Reading a nanobody interface on a lipoyl-binding domain, one change at a time

The target is a lipoyl-binding domain-containing protein from asterids, and the binder is a nanobody. Residues are numbered sequentially along each chain as shown, not by an antibody scheme.

Target sequence: MDEGLVLIQSPRVGYFRRSRTIKGKRAPPSCKEKQIVKEGQVLCYIEQLGGELPIESDVSGEVIKILLEDGDPVGYGDAVIAILPSFPGIKKLQ
Starting nanobody, our first template: QVQLVESGGGLVQAGGSLRLSCAVSGRIDSIDLSGWFRQAPGKEREFVATIDNSDGSTLYADSVKGRFTISRDTAKNMVFLQMNSLKIEDTALYYCAVFILTRDPSGRKRGVEIYWGQGTQVTVSS

Folding the sequences together gives this model.
């Protein structure tokens, strides 16, 4: 069931965006499925009618699934991206 | 159905302050996001500020950070924009707006309703 995935949740209400807008044009997606990302790396944006809030990864790991499509409405707490964290292996306790 | 009425605009000297108000009425129990926007003559409408109903978090355009403050009075269904240190380039027609998500506990994607006010003019003179 839970495979140790971390769900990146939207902290805001708005629209899910794969990228930001630069000089009126949509930039390439900030991340892709299967990509290795680092904690703090910008993954996507929440757009509030022109205001763009970057959403950063909570952990380092692999992007397993992008759960929404560009332009989808998103509410507070909605999961947007699933990450498989890069954890050190669990060591046998001494 | 939601109605929005802005007030508080006017003529003010550069460096001055104004407080805009937006009275929100109708089916208001479902408002998820409130915001202020502006349009100057010959320019596209631009984002100014938003406030998220769930936790009170705010977002501001870079051009107004540190000078403008958005706030809400939830009991009175009012949204405010406190504008300090006004500049000539702040001259514009200011609109409030509300953003309502259709809540779907088991549904696929949320729907959106957006309502706009008619605007209130702010004119900043030297």
């Amino acid at each position: 069931m839970d495979e140790g995935l971390v769900l990146i949740q939207s902290p805001r209400v708005g629209y899910f965006r794969r990228s930001r807008t630069i000089k009126g044009k949509r930039a390439p997606p900030s991340c892709k499925e299967k990509q290795i990302v680092k904690e703090g790396q910008v993954l996507c944006y929440i757009e509030q009618l022109g205001g763009e809030l970057p959403i950063e990864s909570d952990v380092s790991g692999e992007v397993i699934k992008i759960l929404l499509e560009d332009g989808d409405p998103v509410g507070y707490g909605d999961a947007v991206i699933a990450i498989l964290p890069s954890f050190p292996g669990i060591k046998k306790l001494q | 159905q939601v109605q929005l009425v802005e007030s508080g605009g006017g003529l003010v000297q550069a460096g001055g302050s104004l407080r805009l108000s937006c009275a929100v009425s109708g089916r208001i129990d479902s408002i998820d996001l409130s915001g202020w926007f502006r349009q100057a003559p010959g320019k596209e409408r631009e984002f100014v500020a938003t406030i998220d109903n769930s936790d009170g978090s705010t977002l501001y355009a870079d051009s107004v950070k540190g000078r403008f403050t958005i706030s809400r009075d939830t009991a009175k269904n009012m949204v405010f924009l406190q504008m300090n240190s006004l500049k000539i380039e702040d001259t514009a027609l200011y609109y409030c707006a509300v953003f309502i998500l259709t809540r779907d506990p088991s549904g696929r994607k949320r729907g959106v309703e957006i309502y706009w006010g008619q605007g209130t003019q702010v004119t900043v003179s030297s």

Every structure here is a computed model, and whether a change helps or hurts binding is likewise a computed prediction that no experiment has confirmed.

The first mutant is D52E, in the binder's CDR2 loop. It scores above the template. In the model, D52 makes one hydrogen bond, to the backbone of the target's V13. E52 keeps that bond and adds a salt bridge with the target's R12, a hydrogen bond to its Q48, and contact with the side chains of R12 and V13. Glutamate carries the same negative charge on a longer side chain, which probably lets it reach more partners. E52 joins the template.

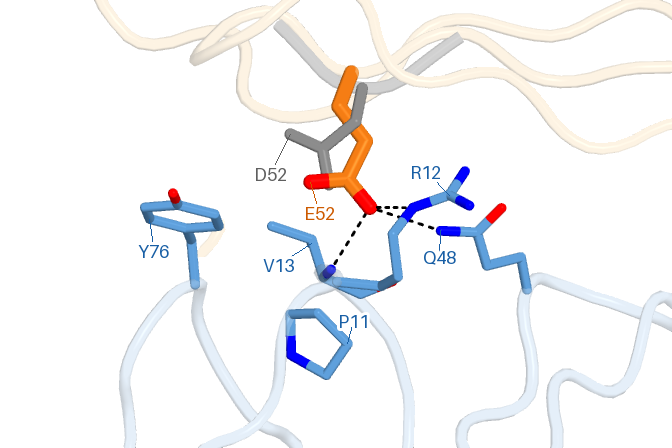
Close-up of D52E, with the old side chain in gray, the new one in orange, and the target's P11, R12, V13, Q48 and Y76 in blue. Each close-up shows one of several predicted models, with close polar atoms joined by dashes; the text follows the consensus of the predictions, so the two can differ.

Next comes F99Y, in CDR3. This change is disfavored by the calculation. F99 lies against V13, G14, Y15 and L49 of the target. Y99 gains a hydrogen bond to the backbone of L49 but keeps contact with L49 alone. Two modelled salt bridges also vanish: binder E52 with target R12, and binder K109 with target E69. One polar bond seems not to repay that much lost contact. F99 stays in the template.

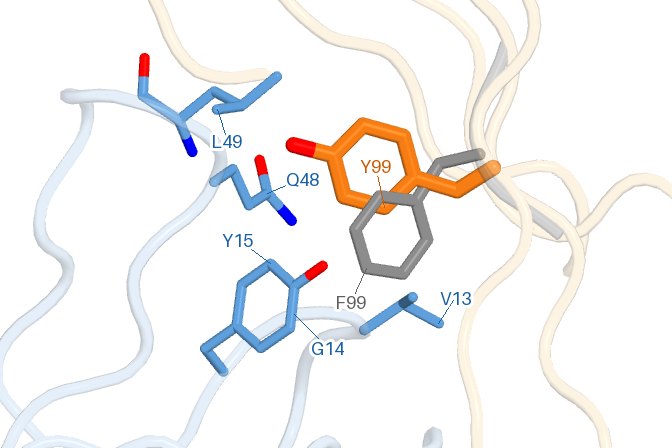
Close-up of F99Y with the target's V13, G14, Y15, Q48 and L49.

K109F/I114E changes two CDR3 positions together, and it scores far below the template. K109 forms salt bridges with the target's E69 and D72, while I114 sits against its L49. The mutant has no reliably predicted pose, so there are no new contacts to read. Phenylalanine cannot replace lysine's positive charge, and glutamate would bring a negative charge to a greasy leucine. Either could contribute, but the pair doesn't tell us which matters more. Neither change is kept.

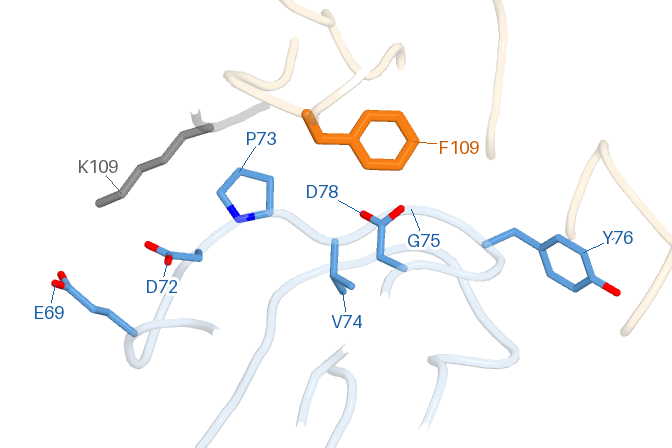
Close-up of K109F, laid onto the earlier design's pose, with the target's E69, D72, P73, V74, G75, Y76 and D78.

Staying in CDR3, we have G111T/V112I. The pair is predicted to be advantageous. G111 has no steady contact with the target, and T111 only grazes P73. V112 touches Y15 and P73; I112 keeps both and adds G14. Elsewhere the exchange is mixed: binder D55 reaches Y76 and F99 reaches Q48, but E52 and F99 lose contact with V13, and S57 loses its contact with R12. Isoleucine's extra bulk is a plausible help, though the pair alone cannot assign credit. Both changes enter the template.

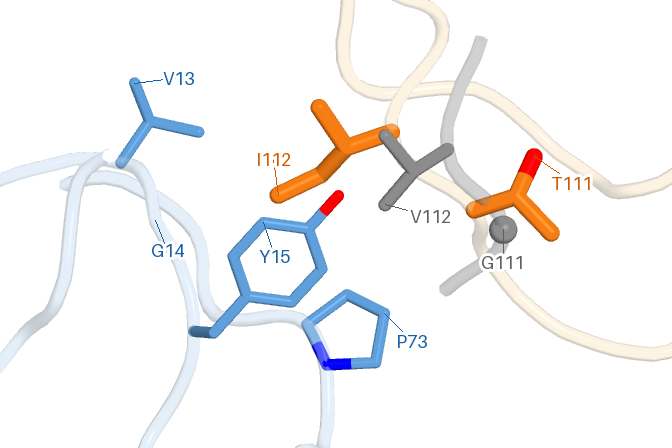
Close-up of V112I and G111T with the target's V13, G14, Y15 and P73.

Now L101F, also in CDR3. By the calculation it is tolerated, scoring about level with the template. L101 touches only the target's V13, whereas F101 spreads over V13, P73, V74 and G75. Binder R103 also gains a salt bridge with D78, R110 meets P73, and F99 regains V13, while L33 loses V13. So many added contacts might suggest a gain, and the model doesn't explain why none appears. The template keeps L101.

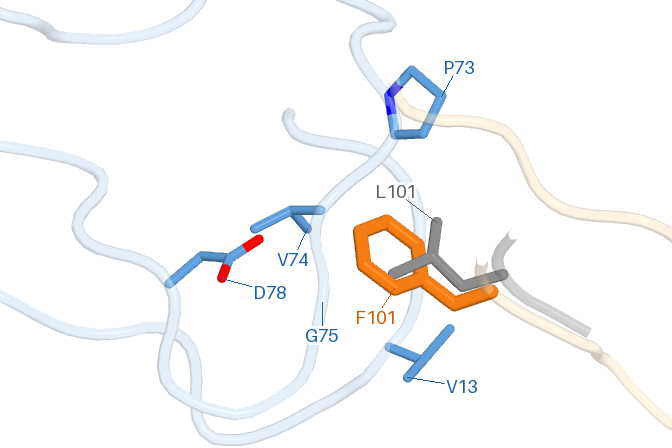
Close-up of L101F with the target's V13, P73, V74, G75 and D78.

L59H, in CDR2, makes no clear difference to the score. Both L59 and H59 rest on the target's G51 and L53. The only other shift is that binder L33 drops its contact with V13. Since histidine covers the same two residues, a similar score is unsurprising. The template keeps L59.

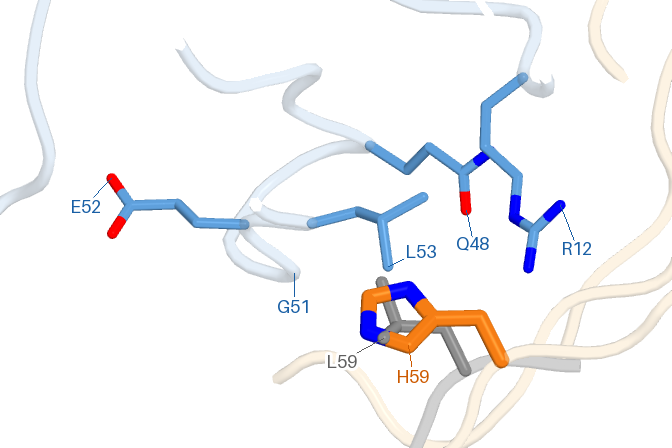
Close-up of L59H with the target's R12, Q48, G51, E52 and L53.

S57I, at the far side of CDR2, is predicted to impair binding. In the template, S57 makes a hydrogen bond to the target's R12. I57 has only a slight touch on that arginine. Isoleucine's side chain cannot hydrogen-bond, so it likely trades a polar partnership for very little. S57 remains.

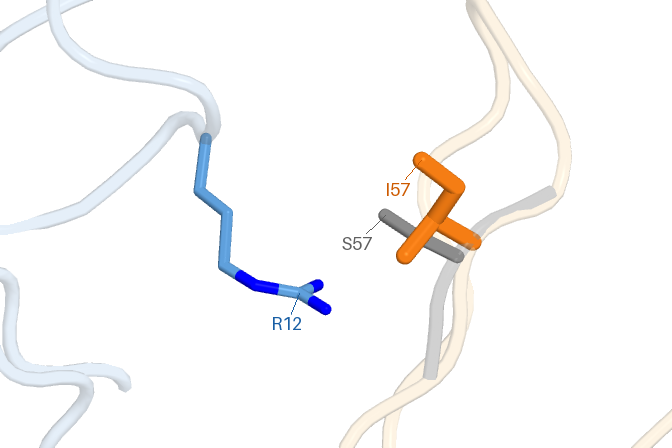
Close-up of S57I with the target's R12.

Back at position 101, L101I scores about the same as the template. Both side chains touch V13 of the target. Around them, binder R110 gains contact with G75 while D55 loses Y76. Leucine and isoleucine are equally greasy and the same size, which fits the flat result. L101 stays for now.

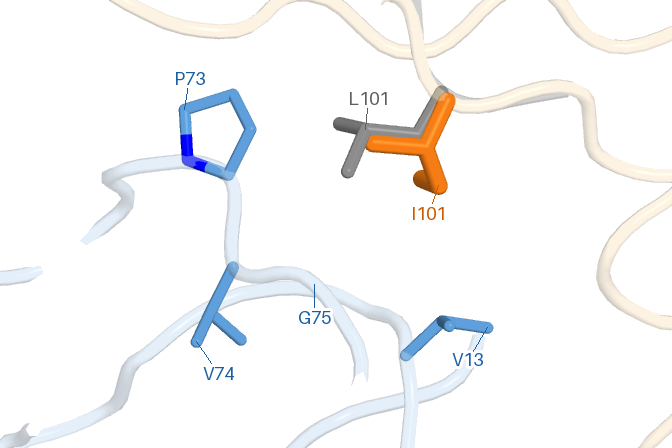
Close-up of L101I with the target's V13, P73, V74 and G75.

S54P/F99Y joins a CDR2 change to a CDR3 change we have met before. The calculation disfavors the pair. P54 touches the target's Y76 just as S54 does. Y99 keeps the Q48 and L49 contacts of F99, and adds V13 and a hydrogen bond to the backbone of L49. The one listed loss is binder L59 leaving G51. These contacts do not explain the lower score. F99Y alone also scores below an earlier template, so it may contribute, but proline's share is unknown. Neither is kept.

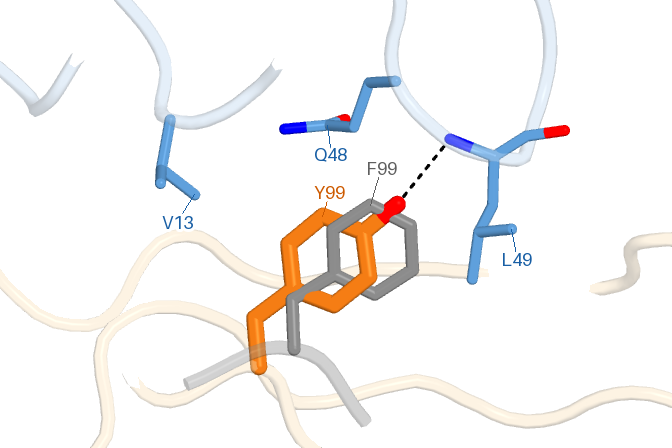
Close-up of F99Y with the target's V13, Q48 and L49.

I112V takes one CDR3 position back to valine while T111 stays. It is tolerated, with a score close to the template's. V112 loses the target's G14 but keeps Y15 and P73. Other contacts shuffle: binder E52 regains V13, S57 regains R12 and R110 gains V74, while D55 loses Y76, L59 loses L53 and F99 loses Q48. This is a useful test, because it leaves G111T standing without V112I. The score holds, so T111 may supply much of the pair's predicted gain, although its own contact is slight. I112 remains in the template.

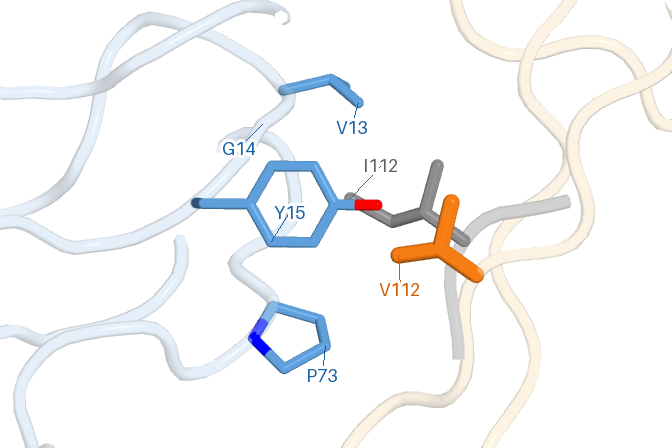
Close-up of I112V with the target's V13, G14, Y15 and P73.

L101Y puts a third alternative at position 101. It scores above the template. L101 touches only V13, while Y101 covers the target's V13, P73, V74 and G75 and makes a hydrogen bond to D78. Nearby, binder R103 forms a salt bridge with D78, R110 meets P73, and I112 adds V13. The comparison with L101F is instructive: phenylalanine covers the same four residues and comes with the same R103 salt bridge, yet only ties. Tyrosine's hydroxyl, with its bond to D78, is the likeliest difference. Y101 enters the template.

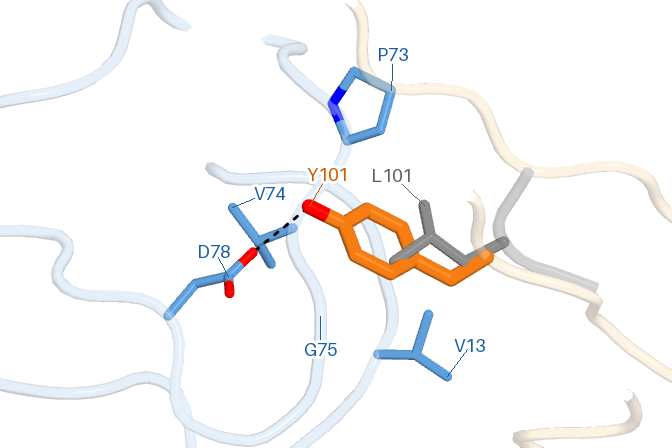
Close-up of L101Y with the target's V13, P73, V74, G75 and D78.

With S30D we move to CDR1, and the score hardly moves. Neither S30 nor D30 has a steady contact with the target. The only listed shift is that binder Y101 now also touches D78. A side chain this far from the target has little direct chance to matter. S30 stays.

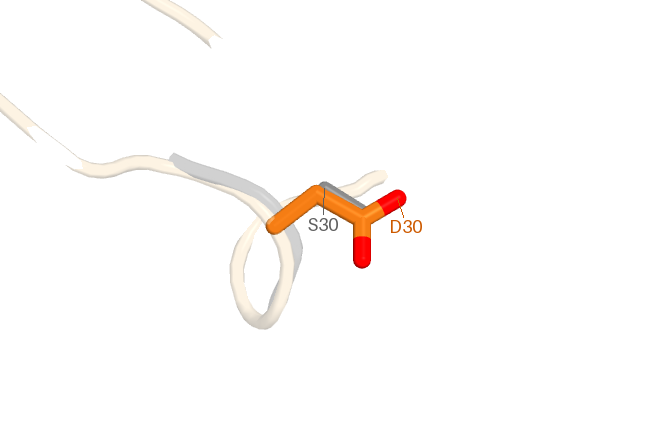
Close-up of S30D, with no target residue near enough to be drawn.

L33I/R110I pairs CDR1 with CDR3, and is predicted to be severely damaging. In the template, L33 lies on the target's Q48, while R110 touches P73 and forms a salt bridge with D78. The mutant's pose is too uncertain to show what replaces them. Isoleucine has no charge to offer D78, so losing the arginine is a reasonable suspect, but L33I is not tested separately. Both original residues stay.

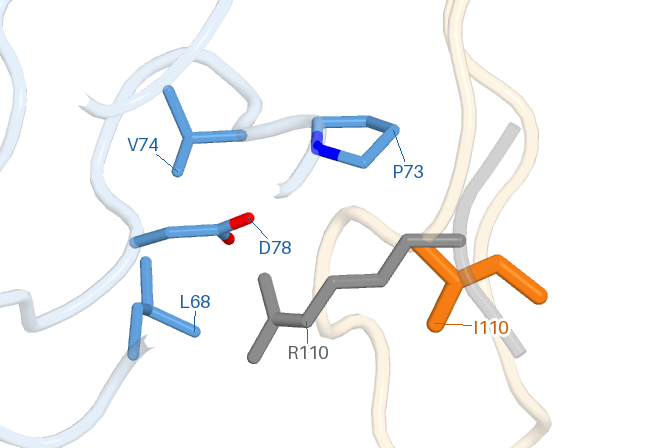
Close-up of R110I, laid onto the earlier design's pose, with the target's L68, P73, V74 and D78.

L33P/F99H again touches CDR1 and CDR3 together. It falls far below the template. L33 contacts the target's Q48, and F99 contacts V13, Q48 and L49. Again the mutant has no dependable pose. Proline can disturb a loop's backbone, and histidine is smaller and more polar than phenylalanine, so both are suspects and neither can be singled out. The template is unchanged.

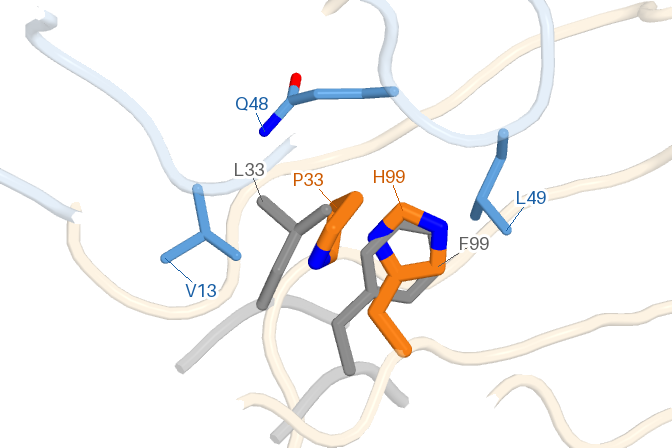
Close-up of F99H and L33P with the target's V13, Q48 and L49.

Y101W/I112Q alters two CDR3 residues, and the calculation strongly disfavors it. Y101 covers V13, P73, V74 and G75 and hydrogen-bonds to D78; I112 touches V13, G14, Y15 and P73. No trustworthy pose emerges for the mutant. Glutamine's polar side chain looks a poor match for a spot that includes V13 and P73, but tryptophan may be at fault too. Y101 and I112 both stay.

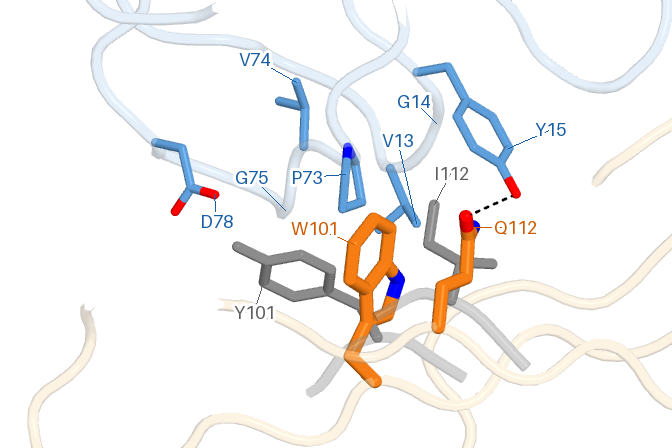
Close-up of Y101W and I112Q with the target's V13, G14, Y15, P73, V74, G75 and D78.

F99S tests position 99 by itself, and scores far below the template. F99 contacts the target's V13, Q48 and L49; S99 just reaches L49. Binder T50 and A97 move onto L49, and E52 gains a hydrogen bond to Q48, but F37 loses L49, and E52 and D55 both lose Y76. Serine is probably too small and polar to fill phenylalanine's place. F99 stays.

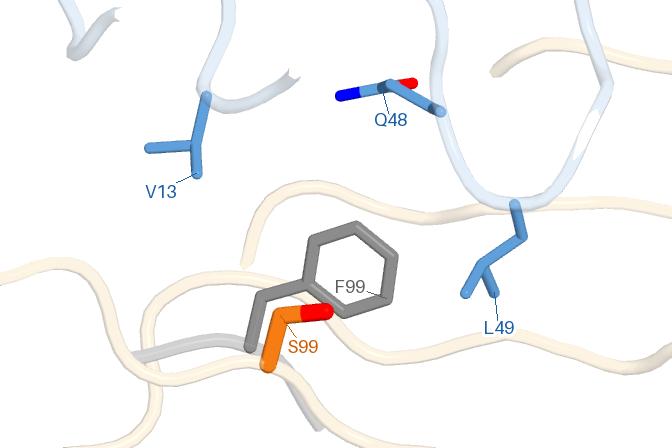
Close-up of F99S with the target's V13, Q48 and L49.

T58Y/F99V combines CDR2 and CDR3, and is predicted to be badly damaging. T58 only brushes the target's R12, whereas Y58 makes a hydrogen bond to it through its own backbone, as does neighboring S57. V99 keeps V13 and L49 but loses Q48. Valine is greasy but smaller than phenylalanine and not aromatic, which may be costly here, though T58Y could share the blame. Neither change is carried forward.

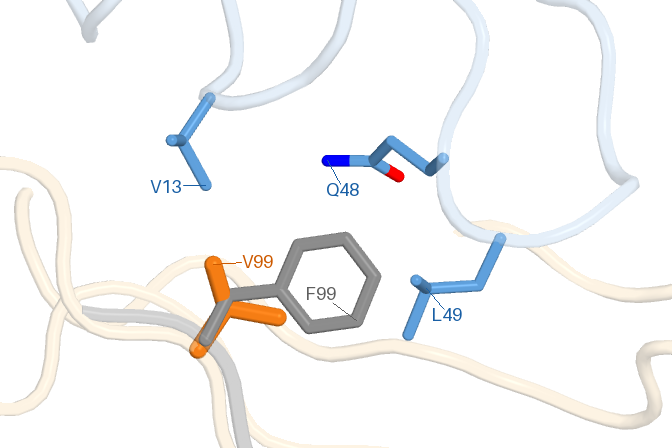
Close-up of F99V with the target's V13, Q48 and L49.

T50G, in CDR2, also scores far below the template. T50 touches the target's Q48 and hydrogen-bonds to it; G50 has only a faint contact with L49. Binder L33 and F47 shift onto L49 and E52 gains a bond to Q48, but F47 leaves G50 and G51, and E52 leaves Y76. Glycine has no side chain to replace threonine's bond, a likely part of the loss. T50 stays.

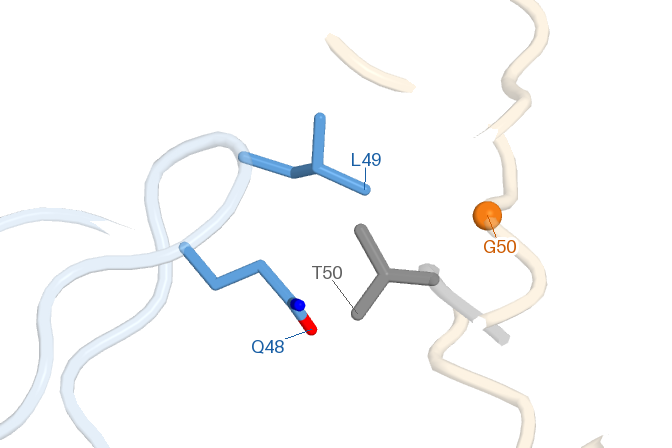
Close-up of T50G with the target's Q48 and L49.

The best design is therefore the template set by L101Y. It carries D52E, G111T, V112I and L101Y, and scores far above the starting nanobody, with a predicted interface of moderate confidence.

Best design: QVQLVESGGGLVQAGGSLRLSCAVSGRIDSIDLSGWFRQAPGKEREFVATIENSDGSTLYADSVKGRFTISRDTAKNMVFLQMNSLKIEDTALYYCAVFIYTRDPSGRKRTIEIYWGQGTQVTVSS

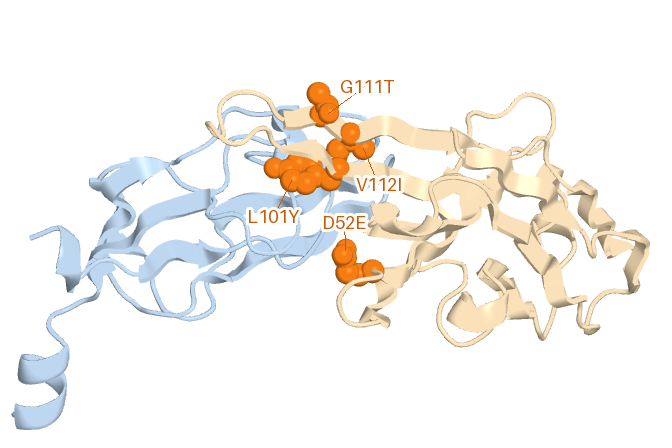
The whole complex of the best design, with the target in pale blue, the binder in pale orange, and the side chains that differ from the start as orange spheres.

What does this target want from a binder, as far as the predictions go? Around its V13, Q48 and L49, they favor phenylalanine at binder position 99. Tyrosine and serine each score lower alone, and histidine and valine fail in pairs. Along P73 to G75, beside the acidic D78, they favor tyrosine at 101, which joins broad contact to a hydrogen bond. Leucine, isoleucine and phenylalanine trail it there, and tryptophan is seen only in a failed pair.

Near R12 and V13, position 52 favors glutamate over aspartate, and 57 favors a small polar serine over isoleucine. At 50, threonine suits Q48 and glycine is best avoided. Position 112 accepts isoleucine or valine, while glutamine is suspect. Threonine at 111 looks helpful for reasons the contacts leave unclear. Arginine at 110 is worth keeping for D78, and leucine at 33 for Q48, though both rest on paired changes. The same caution covers replacing K109 or putting a negative charge at 114, against L49. Positions 59 and 30 look forgiving for the changes tried.

Overall, the predictions favor greasy or aromatic side chains over the target's nonpolar patches and well-placed polar or charged ones at R12, Q48 and D78. They also warn that more contacts do not always mean a better score.